# A two-helix minibinder against archaeal ribosomal protein uS9

## The starting interface

The starting design was a 64-residue minibinder that laid two helices across a largely helical face of its target, the archaeal small ribosomal subunit protein uS9.

Starting binder: GKKDYKKELYKYAKKIAEKMKKAYKKLAKKAKKGSGKSKKIIKYYERFADSFEKKAEKIAKKYQ

Target: MSKIINTSGKKKTAVARATVKEGKGRIRINSVPLEIYGTELSRLKISEPLLLLPGITDEIDISVEVQGGGYMGQADAIRTAIGRGILNWYNDPKIKDAYLAYDRTLLVNDSRQKEAKKPHGRGARKKFQKSYR

This is the structural model for those sequences.
Amino acid sequence: MSKIINTSGKKKTAVARATVKEGKGRIRINSVPLEIYGTELSRLKISEPLLLLPGITDEIDISVEVQGGGYMGQADAIRTAIGRGILNWYNDPKIKDAYLAYDRTLLVNDSRQKEAKKPHGRGARKKFQKSYR
Amino acid sequence: GKKDYKKELYKYAKKIAEKMKKAYKKLAKKAKKGSGKSKKIIKYYERFADSFEKKAEKIAKKYQ
């Protein structure tokens, strides 16, 4: 009868699990409303998927349980869990396109680091390192 | 300190603004590639882009 979407996100040792249900735009992190959760920087990071798509959460509630890691890792994990949660709730290619155009990490965990590692030095900082080495 | 935190917050808000602006350009470009049936999609992405840009500017202003 009621639809429920469960998603997760990870950053370093932080793990976040989001639950998305029909609702009225309430977002809670470990039972704390997002508006008073953590630091303002954390809230800004967590809000990125919402800022990208105005009104997208007006008819859903999102609850996130997060554990492990530090404050910044937790914020990143929550950010991904919510992005995935919203995408999976609507299952709309336009939402996916918007999130990917903005930042892939809204939908994909960074398995090791936030920025993808390049196979080898690119962009030729060649003066210090020889590219032949 | 509180001043260092405010600078970091402002830097992050500006980063969001730049990323939103770039996303808007990508989405508008994608919409324009469609044939004549894409007018609805172009309007949709343009509405998104206007909303993104306005929000990004508001965030940057708030923490200036």

Helix 1 of the binder ran the length of the site. At one end, its Y5, E8 and L9 gathered around target L41, while binder Y12 and I16 lay against target L44 and E48. In the middle, binder M20 met target L51, L52 and Y102, and farther along, binder A23, K26, L27 and K30 followed the target segment from D97 to Y102. Helix 2 ran back alongside, from binder Y44 at target K94, through binder F48, S51 and F52 at target L52 to P54, to binder K62 and Y63 at target E40.

All structures and binding outcomes described here were predicted by computation, and none was measured. In each round, a script applied one or more mutations to the current lead, the best design up to that point.

## Helix 1 and the face around target E48

Round 1 combined I16V with Y44P, and predicted binding was unchanged. Valine, a carbon smaller than isoleucine, still lay against target E48 but no longer reached L44. Proline gave up the tyrosine's contact with target K94, although binder I42 took up a position against that lysine and binder S38 formed a hydrogen bond to target D92. These new contacts may have offset the losses. The starting design remained the current lead.

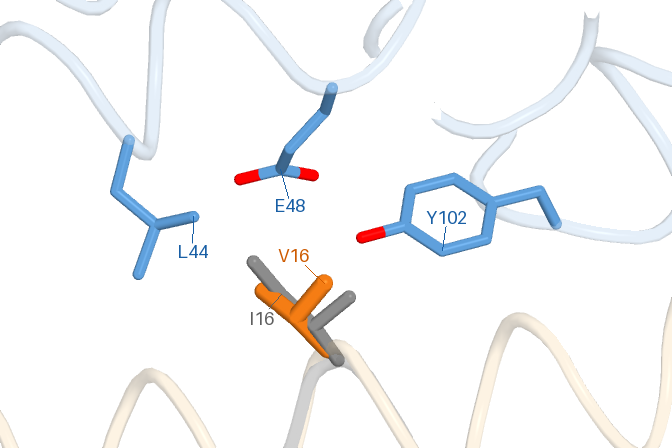
Binder I16V beside target L44, E48 and Y102, with the old side chain in gray, the new one in orange and target residues in blue. The close-ups each come from a single predicted structure, whose polar contacts are dashed; a bond that most other predictions lack is treated as absent in the text.

In round 2, K19Q and F52L were together predicted to be harmless. Binder K19 had formed a salt bridge with target D103 while lying near the like charge of target R79. Glutamine removed both the attraction and the repulsion and hydrogen-bonded to the backbone of target Y102, plausibly an even exchange. At binder position 52, leucine only grazed target L51, whereas phenylalanine had rested on target L52. Neither mutation was kept.

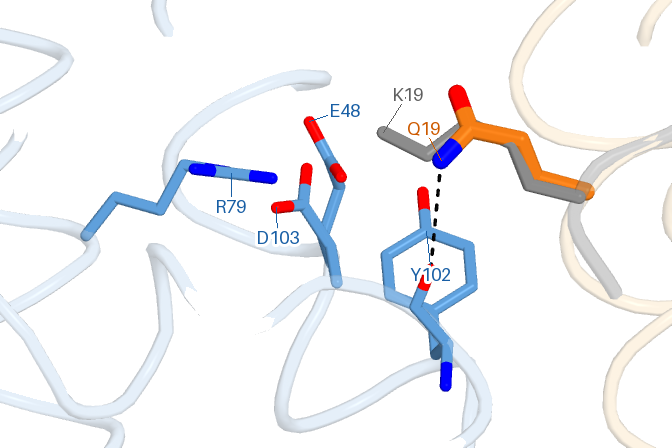
Binder K19Q with target E48, R79, Y102 and D103.

The pair tried in round 3, L9V and I16K, ranked worse and was discarded. Binder L9 had fitted against target E40 and L41, but valine made only a glancing contact with target L44. The new lysine stayed against target E48, lost the isoleucine's contact with L44 and brought a positive charge close to target R79. Binder Y5 gained a hydrogen bond to target T39. Either looser packing or charge repulsion could have caused the decline.

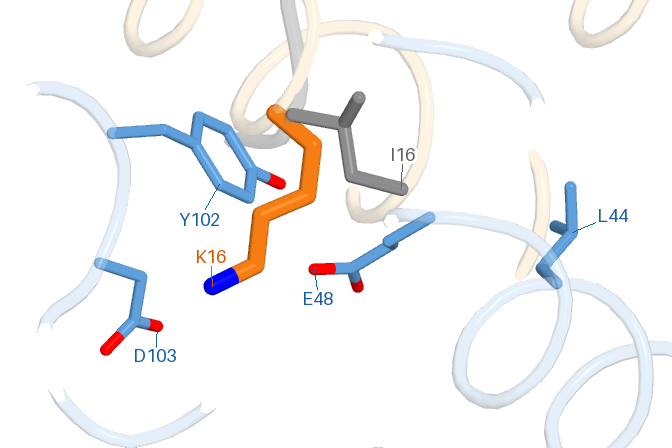
Binder I16K among target L44, E48, Y102 and D103.

## The ends of the site at target A101 and E40

K26M, tested alone in round 4, made no appreciable difference to predicted binding and was not retained. The lysine had leaned on target A101, which methionine merely brushed. The design therefore seemed to depend little on either the charge or the close fit at this position.

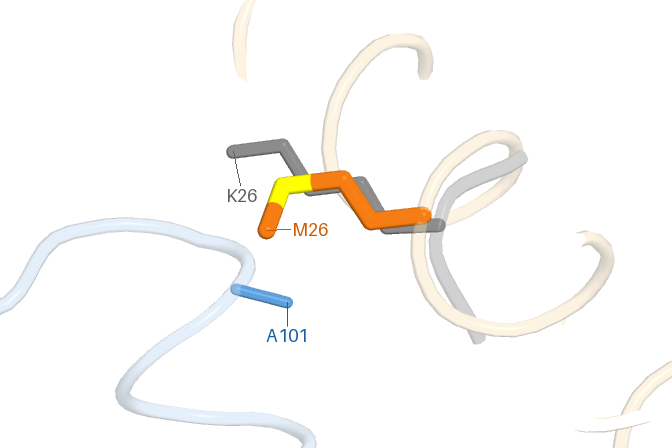
Binder K26M next to target A101.

Round 5 introduced Y63L, which reduced predicted binding. Near the end of helix 2, the tyrosine had both packed against target E40 and hydrogen-bonded to it. Leucine, which is shorter and has no hydroxyl group, found no lasting contact. The tyrosine probably helped to secure this end of the starting design, and it stayed.

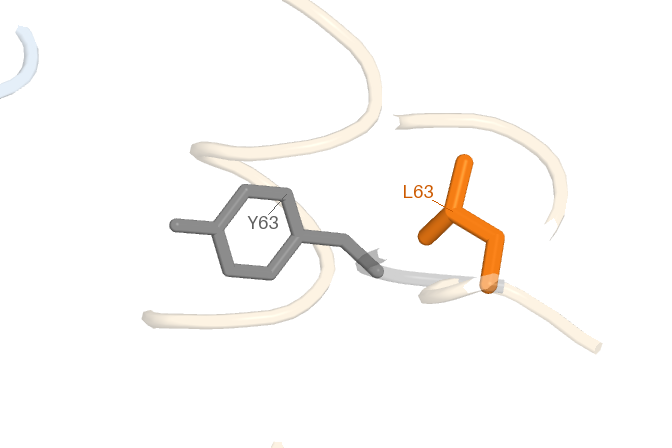
Binder Y63L, with the old binder laid onto the new pose and no target residue near enough to be drawn.

With L9G in round 6, the design became far less likely to bind, by the model, and was set aside. The variant could not be placed reliably on the target, so its contacts were unknown. Glycine removes the side chain that had covered target E40 and L41, and its flexible backbone also tends to destabilize helices. Both effects may have contributed.

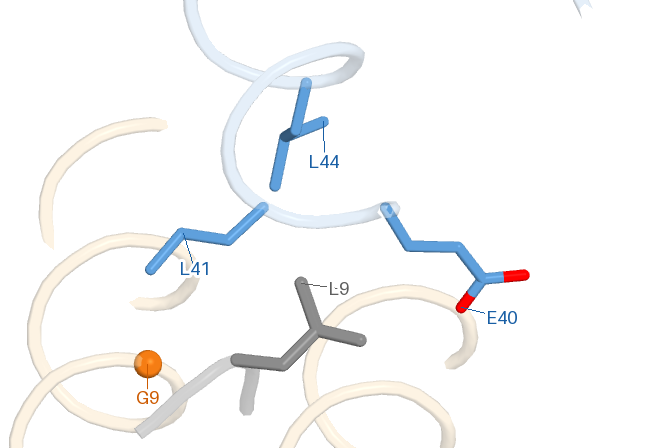
Binder L9G with target E40, L41 and L44.

In round 7, K30V ranked about level with the current lead and was not adopted. The lysine had formed a salt bridge with target D97, whereas valine made no stable contact. Salt bridges at the edge of an interface often contribute little, because water solvates the separated charges well, and that may have been the case here.

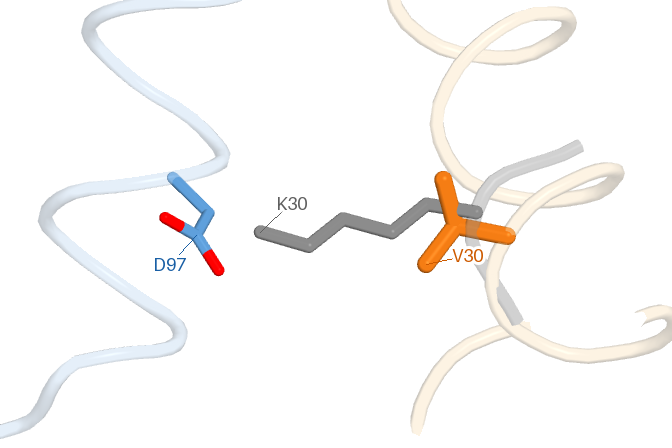
Binder K30V opposite target D97.

Round 8 reversed a charge with K62D, leaving predicted binding unchanged and the current lead in place. The salt bridge to target E40 disappeared, the aspartate did not engage the target, and binder M20 lost touch with target L51. This peripheral ion pair, too, appeared dispensable.

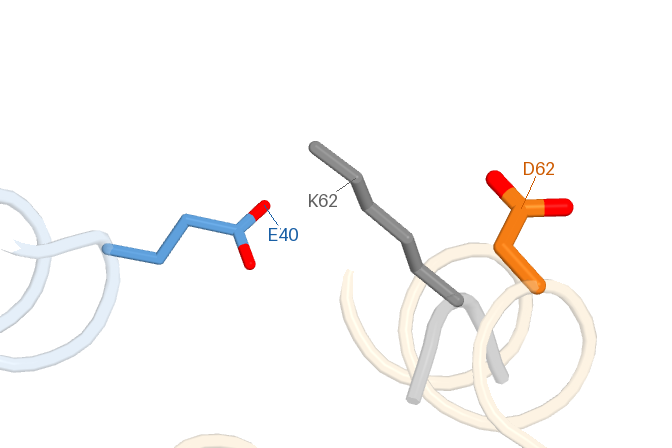
Binder K62D opposite target E40.

## Helix 2 and the loop at target P54

K26M and Y45H, paired in round 9, were predicted to be harmless but brought no gain, so neither was carried forward. Methionine lay on target A101 as the lysine had. Binder Y45 had donated a hydrogen bond to target D97, while the smaller histidine instead skimmed target L52 and P54. Binder M20 again lost its contact with target L51. The hydrogen bond from position 45 was apparently not essential.

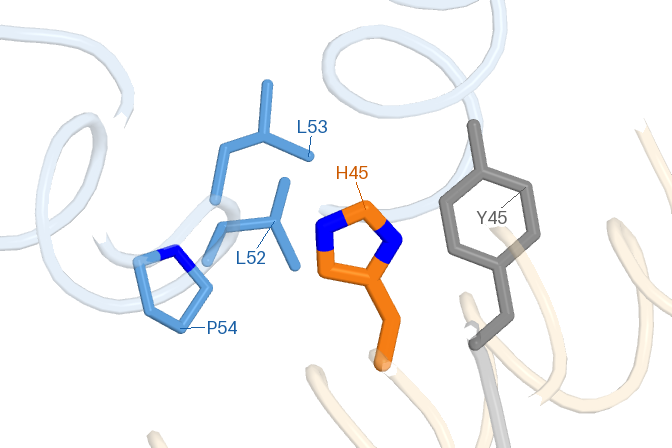
Binder Y45H near target L52, L53 and P54, with the old binder laid onto the new pose.

Round 10 made the single mutation S51M, and predicted binding was greatly improved. The local contacts did not explain this, since serine had packed against target P54 and methionine touched it only lightly. Elsewhere, binder M20 gained packing on target E48, binder Y5 did so on target E40, and binder K26 traded its packing on target A101 for a hydrogen bond to that residue's backbone. The salt bridge from binder K30 to target D97 was lost, as was the hydrogen bond from binder Y63 to target E40.

Methionine favors a helix more than serine does, so it may have steadied helix 2 or altered how the whole binder sat. The S51M variant became the current lead.

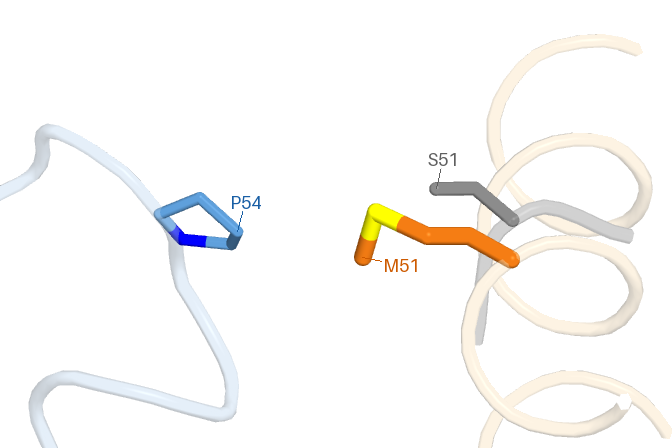
Binder S51M beside target P54, with the old binder laid onto the new pose.

## The nonpolar patches at target L41 and L52

In round 11, L9M together with Y24E ranked far worse, and both were dropped. Methionine preserved the leucine's contacts with target E40 and L41. In the current lead, binder Y24 lay on target L52 and hydrogen-bonded to its backbone, and glutamate did neither. Binder M20 also withdrew from target E48 and L51, and binder E8 from target L41.

Salt bridges from binder K19 to target E48 and from binder K30 to target D97 did not compensate, nor did renewed packing of binder K26 on target A101. Replacing an aromatic ring with a charge beside a nonpolar patch seemed the likelier cause, although neither mutation was tested alone.

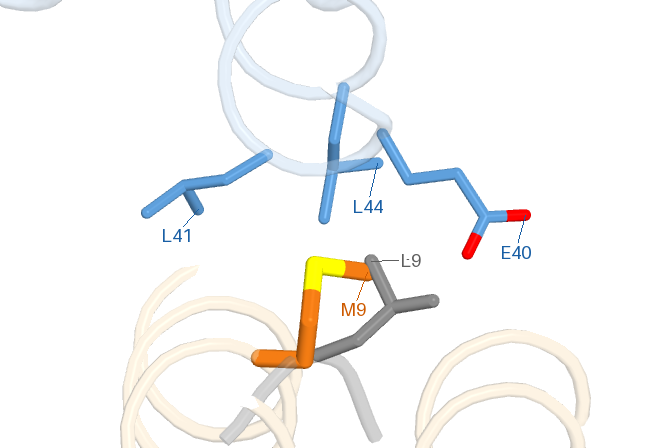
Binder L9M with target E40, L41 and L44.

Y5R and I41L followed in round 12, and the pair was predicted to be helpful. Binder Y5 had packed on target E40 and L41 and hydrogen-bonded to their backbone, yet arginine held no steady contact there. At the other end of the site, the new leucine at binder position 41 settled against target K94, which the isoleucine had not engaged. Leucine suits a helix well and can lie along the hydrocarbon part of a lysine, but the gain could not be assigned to either mutation alone. Both joined S51M in the current lead.

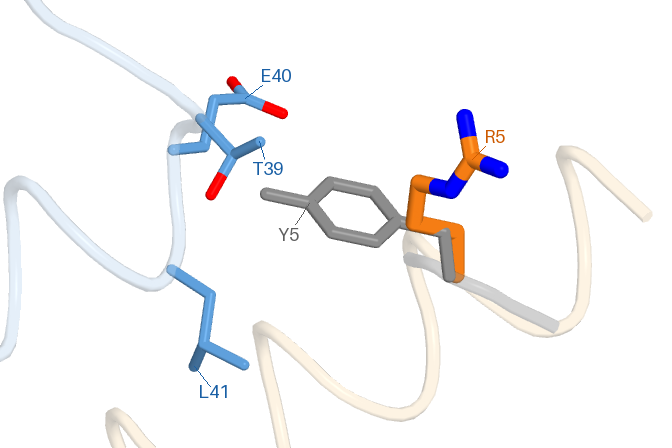
Binder Y5R near target T39, E40 and L41.

Predicted binding was sharply reduced by K29R and F52H in round 13, and the pair was rejected. No dependable bound arrangement emerged. Binder K29 had made no regular contact with the target, whereas binder F52 had rested on target L52, so suspicion fell mainly on the histidine. Since leucine had been tolerated in round 2, position 52 may have needed nonpolar character more than a ring, though both comparisons involved a second mutation.

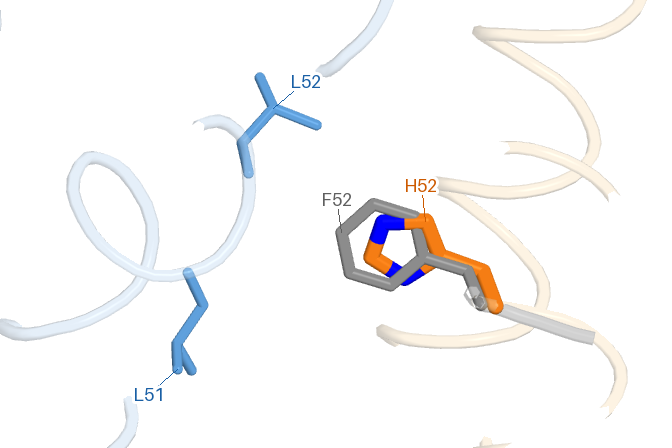
Binder F52H by target L51 and L52, with the variant laid onto the earlier design's pose.

## The target helix from K94 to A101

Round 14 applied K26M to the current lead, with no real change in rank, and the lysine was kept. This time methionine sat more closely on target A101 than lysine did, the reverse of round 4. Neither shift mattered to the prediction, which suggested that this contact carried little weight.

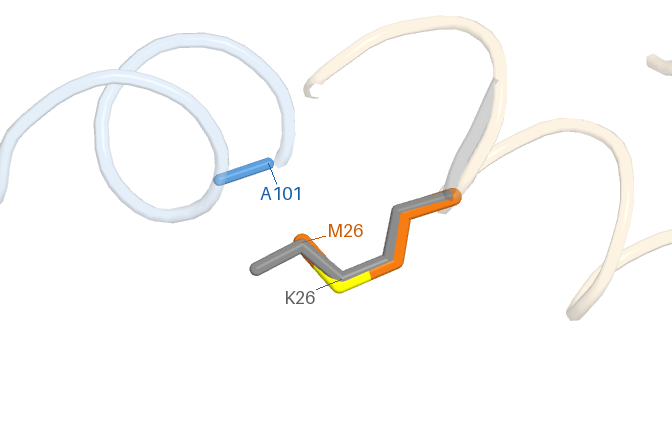
Binder K26M alongside target A101.

Y45E, the only mutation in round 15, was predicted to be very harmful and was not kept. Both tyrosine and glutamate made only marginal contact with target K94, and the larger changes lay elsewhere. Binder Y24 lost its packing and backbone hydrogen bond at target L52, and binder M20 left target E48, although binder K30 regained its salt bridge with target D97. A ring at position 45 may have supported the neighboring interface residues in a way that a carboxylate could not, which would also fit the earlier tolerance of histidine.

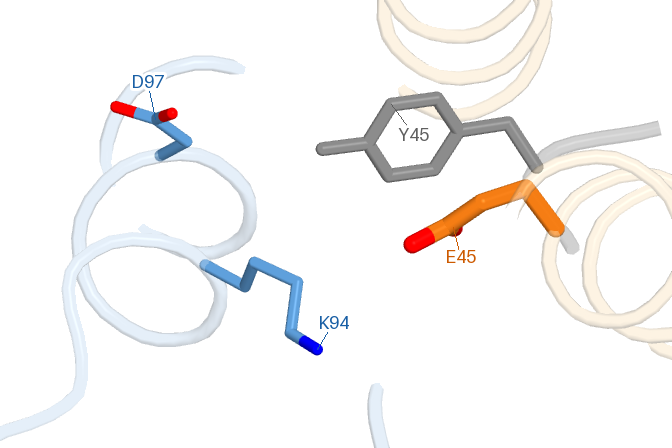
Binder Y45E with target K94 and D97.

## Target L41 and the flanks of the site

In round 16, Y12W left the design much less likely to bind, by the model. The tyrosine had nestled against target L41, L44 and K45 and formed a hydrogen bond with target E48. Tryptophan retained only the contact with target L41. Its bulkier ring system, which lacks the tyrosine's hydroxyl, probably matched neither the shape nor the hydrogen-bond geometry of this spot. The current lead kept Y12.

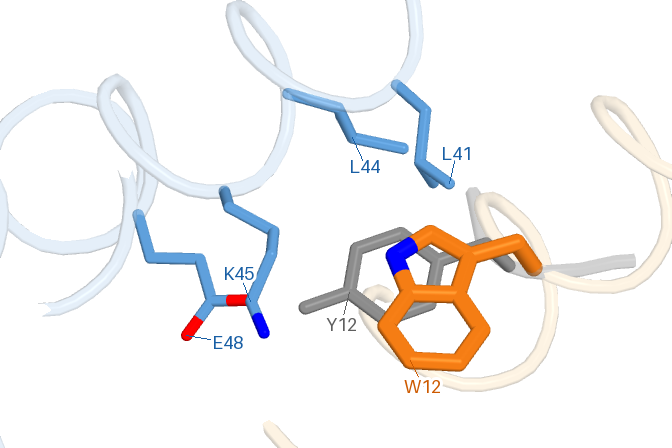
Binder Y12W among target L41, L44, K45 and E48.

Round 17 paired L9V with K30R; predicted binding held steady, and neither was adopted. Here valine maintained the packing on target E40 and L41, although binder I16 lost contact with target L44. Neither lysine nor arginine at binder position 30 engaged the target consistently. The tolerance of valine pointed toward I16K as the liability in round 3, but only tentatively, because the current lead had changed in between.

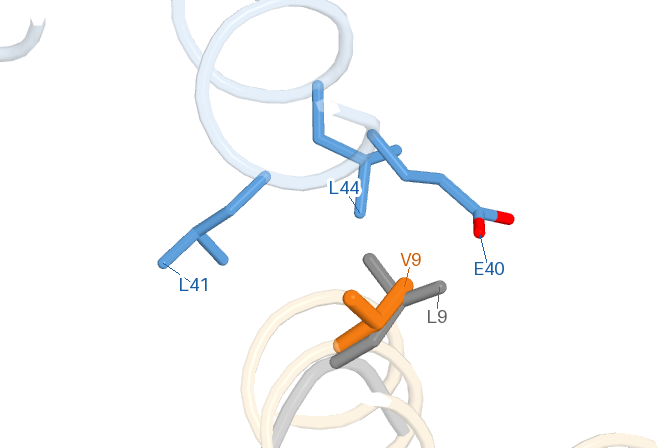
Binder L9V with target E40, L41 and L44.

The combination of E8R and Y45E in round 18 ranked far worse and was discarded. Binder E8 had been in faint contact with target L41, and binder Y45 with target K94, and neither replacement kept a stable contact. Such small losses hardly explained the result. Y45E had already caused a large drop alone, so it was probably sufficient here, and the effect of E8R remained unresolved.

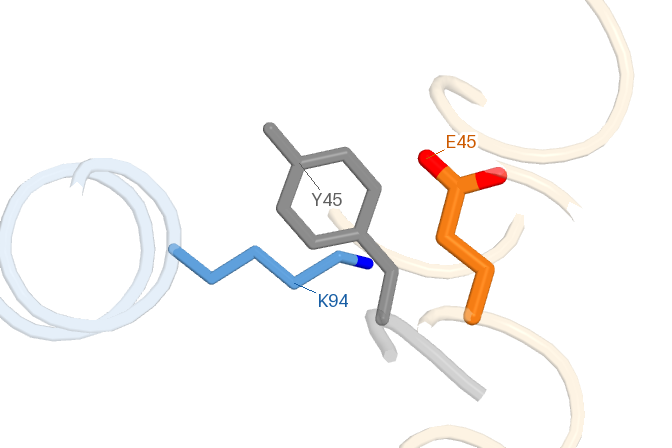
Binder Y45E near target K94, with the old binder laid onto the new pose.

## The interface as a whole

The best design overall was the lead established in round 12, carrying Y5R, I41L and S51M. It ranked far better than the starting design, and its interface was predicted with confidence.

Final binder: GKKDRKKELYKYAKKIAEKMKKAYKKLAKKAKKGSGKSKKLIKYYERFADMFEKKAEKIAKKYQ

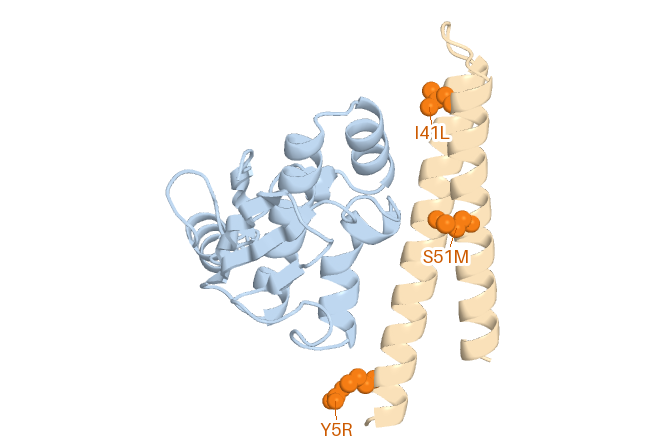
The whole final complex, with the target in pale blue, the binder in pale orange and the side chains changed by Y5R, I41L and S51M as orange spheres.

The predictions favored a largely nonpolar stripe along helix 1, supported by well-placed tyrosine hydroxyls. Binder position 9 called for an aliphatic side chain, leucine or valine, against target E40 and L41. Position 12 suited tyrosine, which lay against target L41, L44 and K45 while hydrogen-bonding to E48, and position 16 accepted isoleucine or valine. In the center, binder M20 spanned target E48, L51, L52 and Y102, and binder Y24 packed on target L52 and bonded to its backbone. Binder A23 and L27 continued the stripe around target A101, although they, like M20, were never varied.

On helix 2, the clearest predicted gain came from methionine at position 51, despite its slight direct contact. The predictions also appeared to favor a ring at position 45 and a nonpolar residue at position 52, while binder F48, which was not tested, covered target P54. Leucine at binder position 41 reached target K94 and was favored in combination with arginine at position 5. The lysines at binder positions 19, 26, 30 and 62 could be replaced with little predicted effect, so their charges seemed secondary to packing.

The mutations most clearly to avoid, by the model, were glycine at binder position 9, tryptophan at 12 and glutamate at 45, with a smaller penalty for leucine at 63 in the starting design. Lysine at 16, glutamate at 24 and histidine at 52 were implicated only in paired mutations, but together they argued against placing charged or polar side chains where the binder met the target's leucines.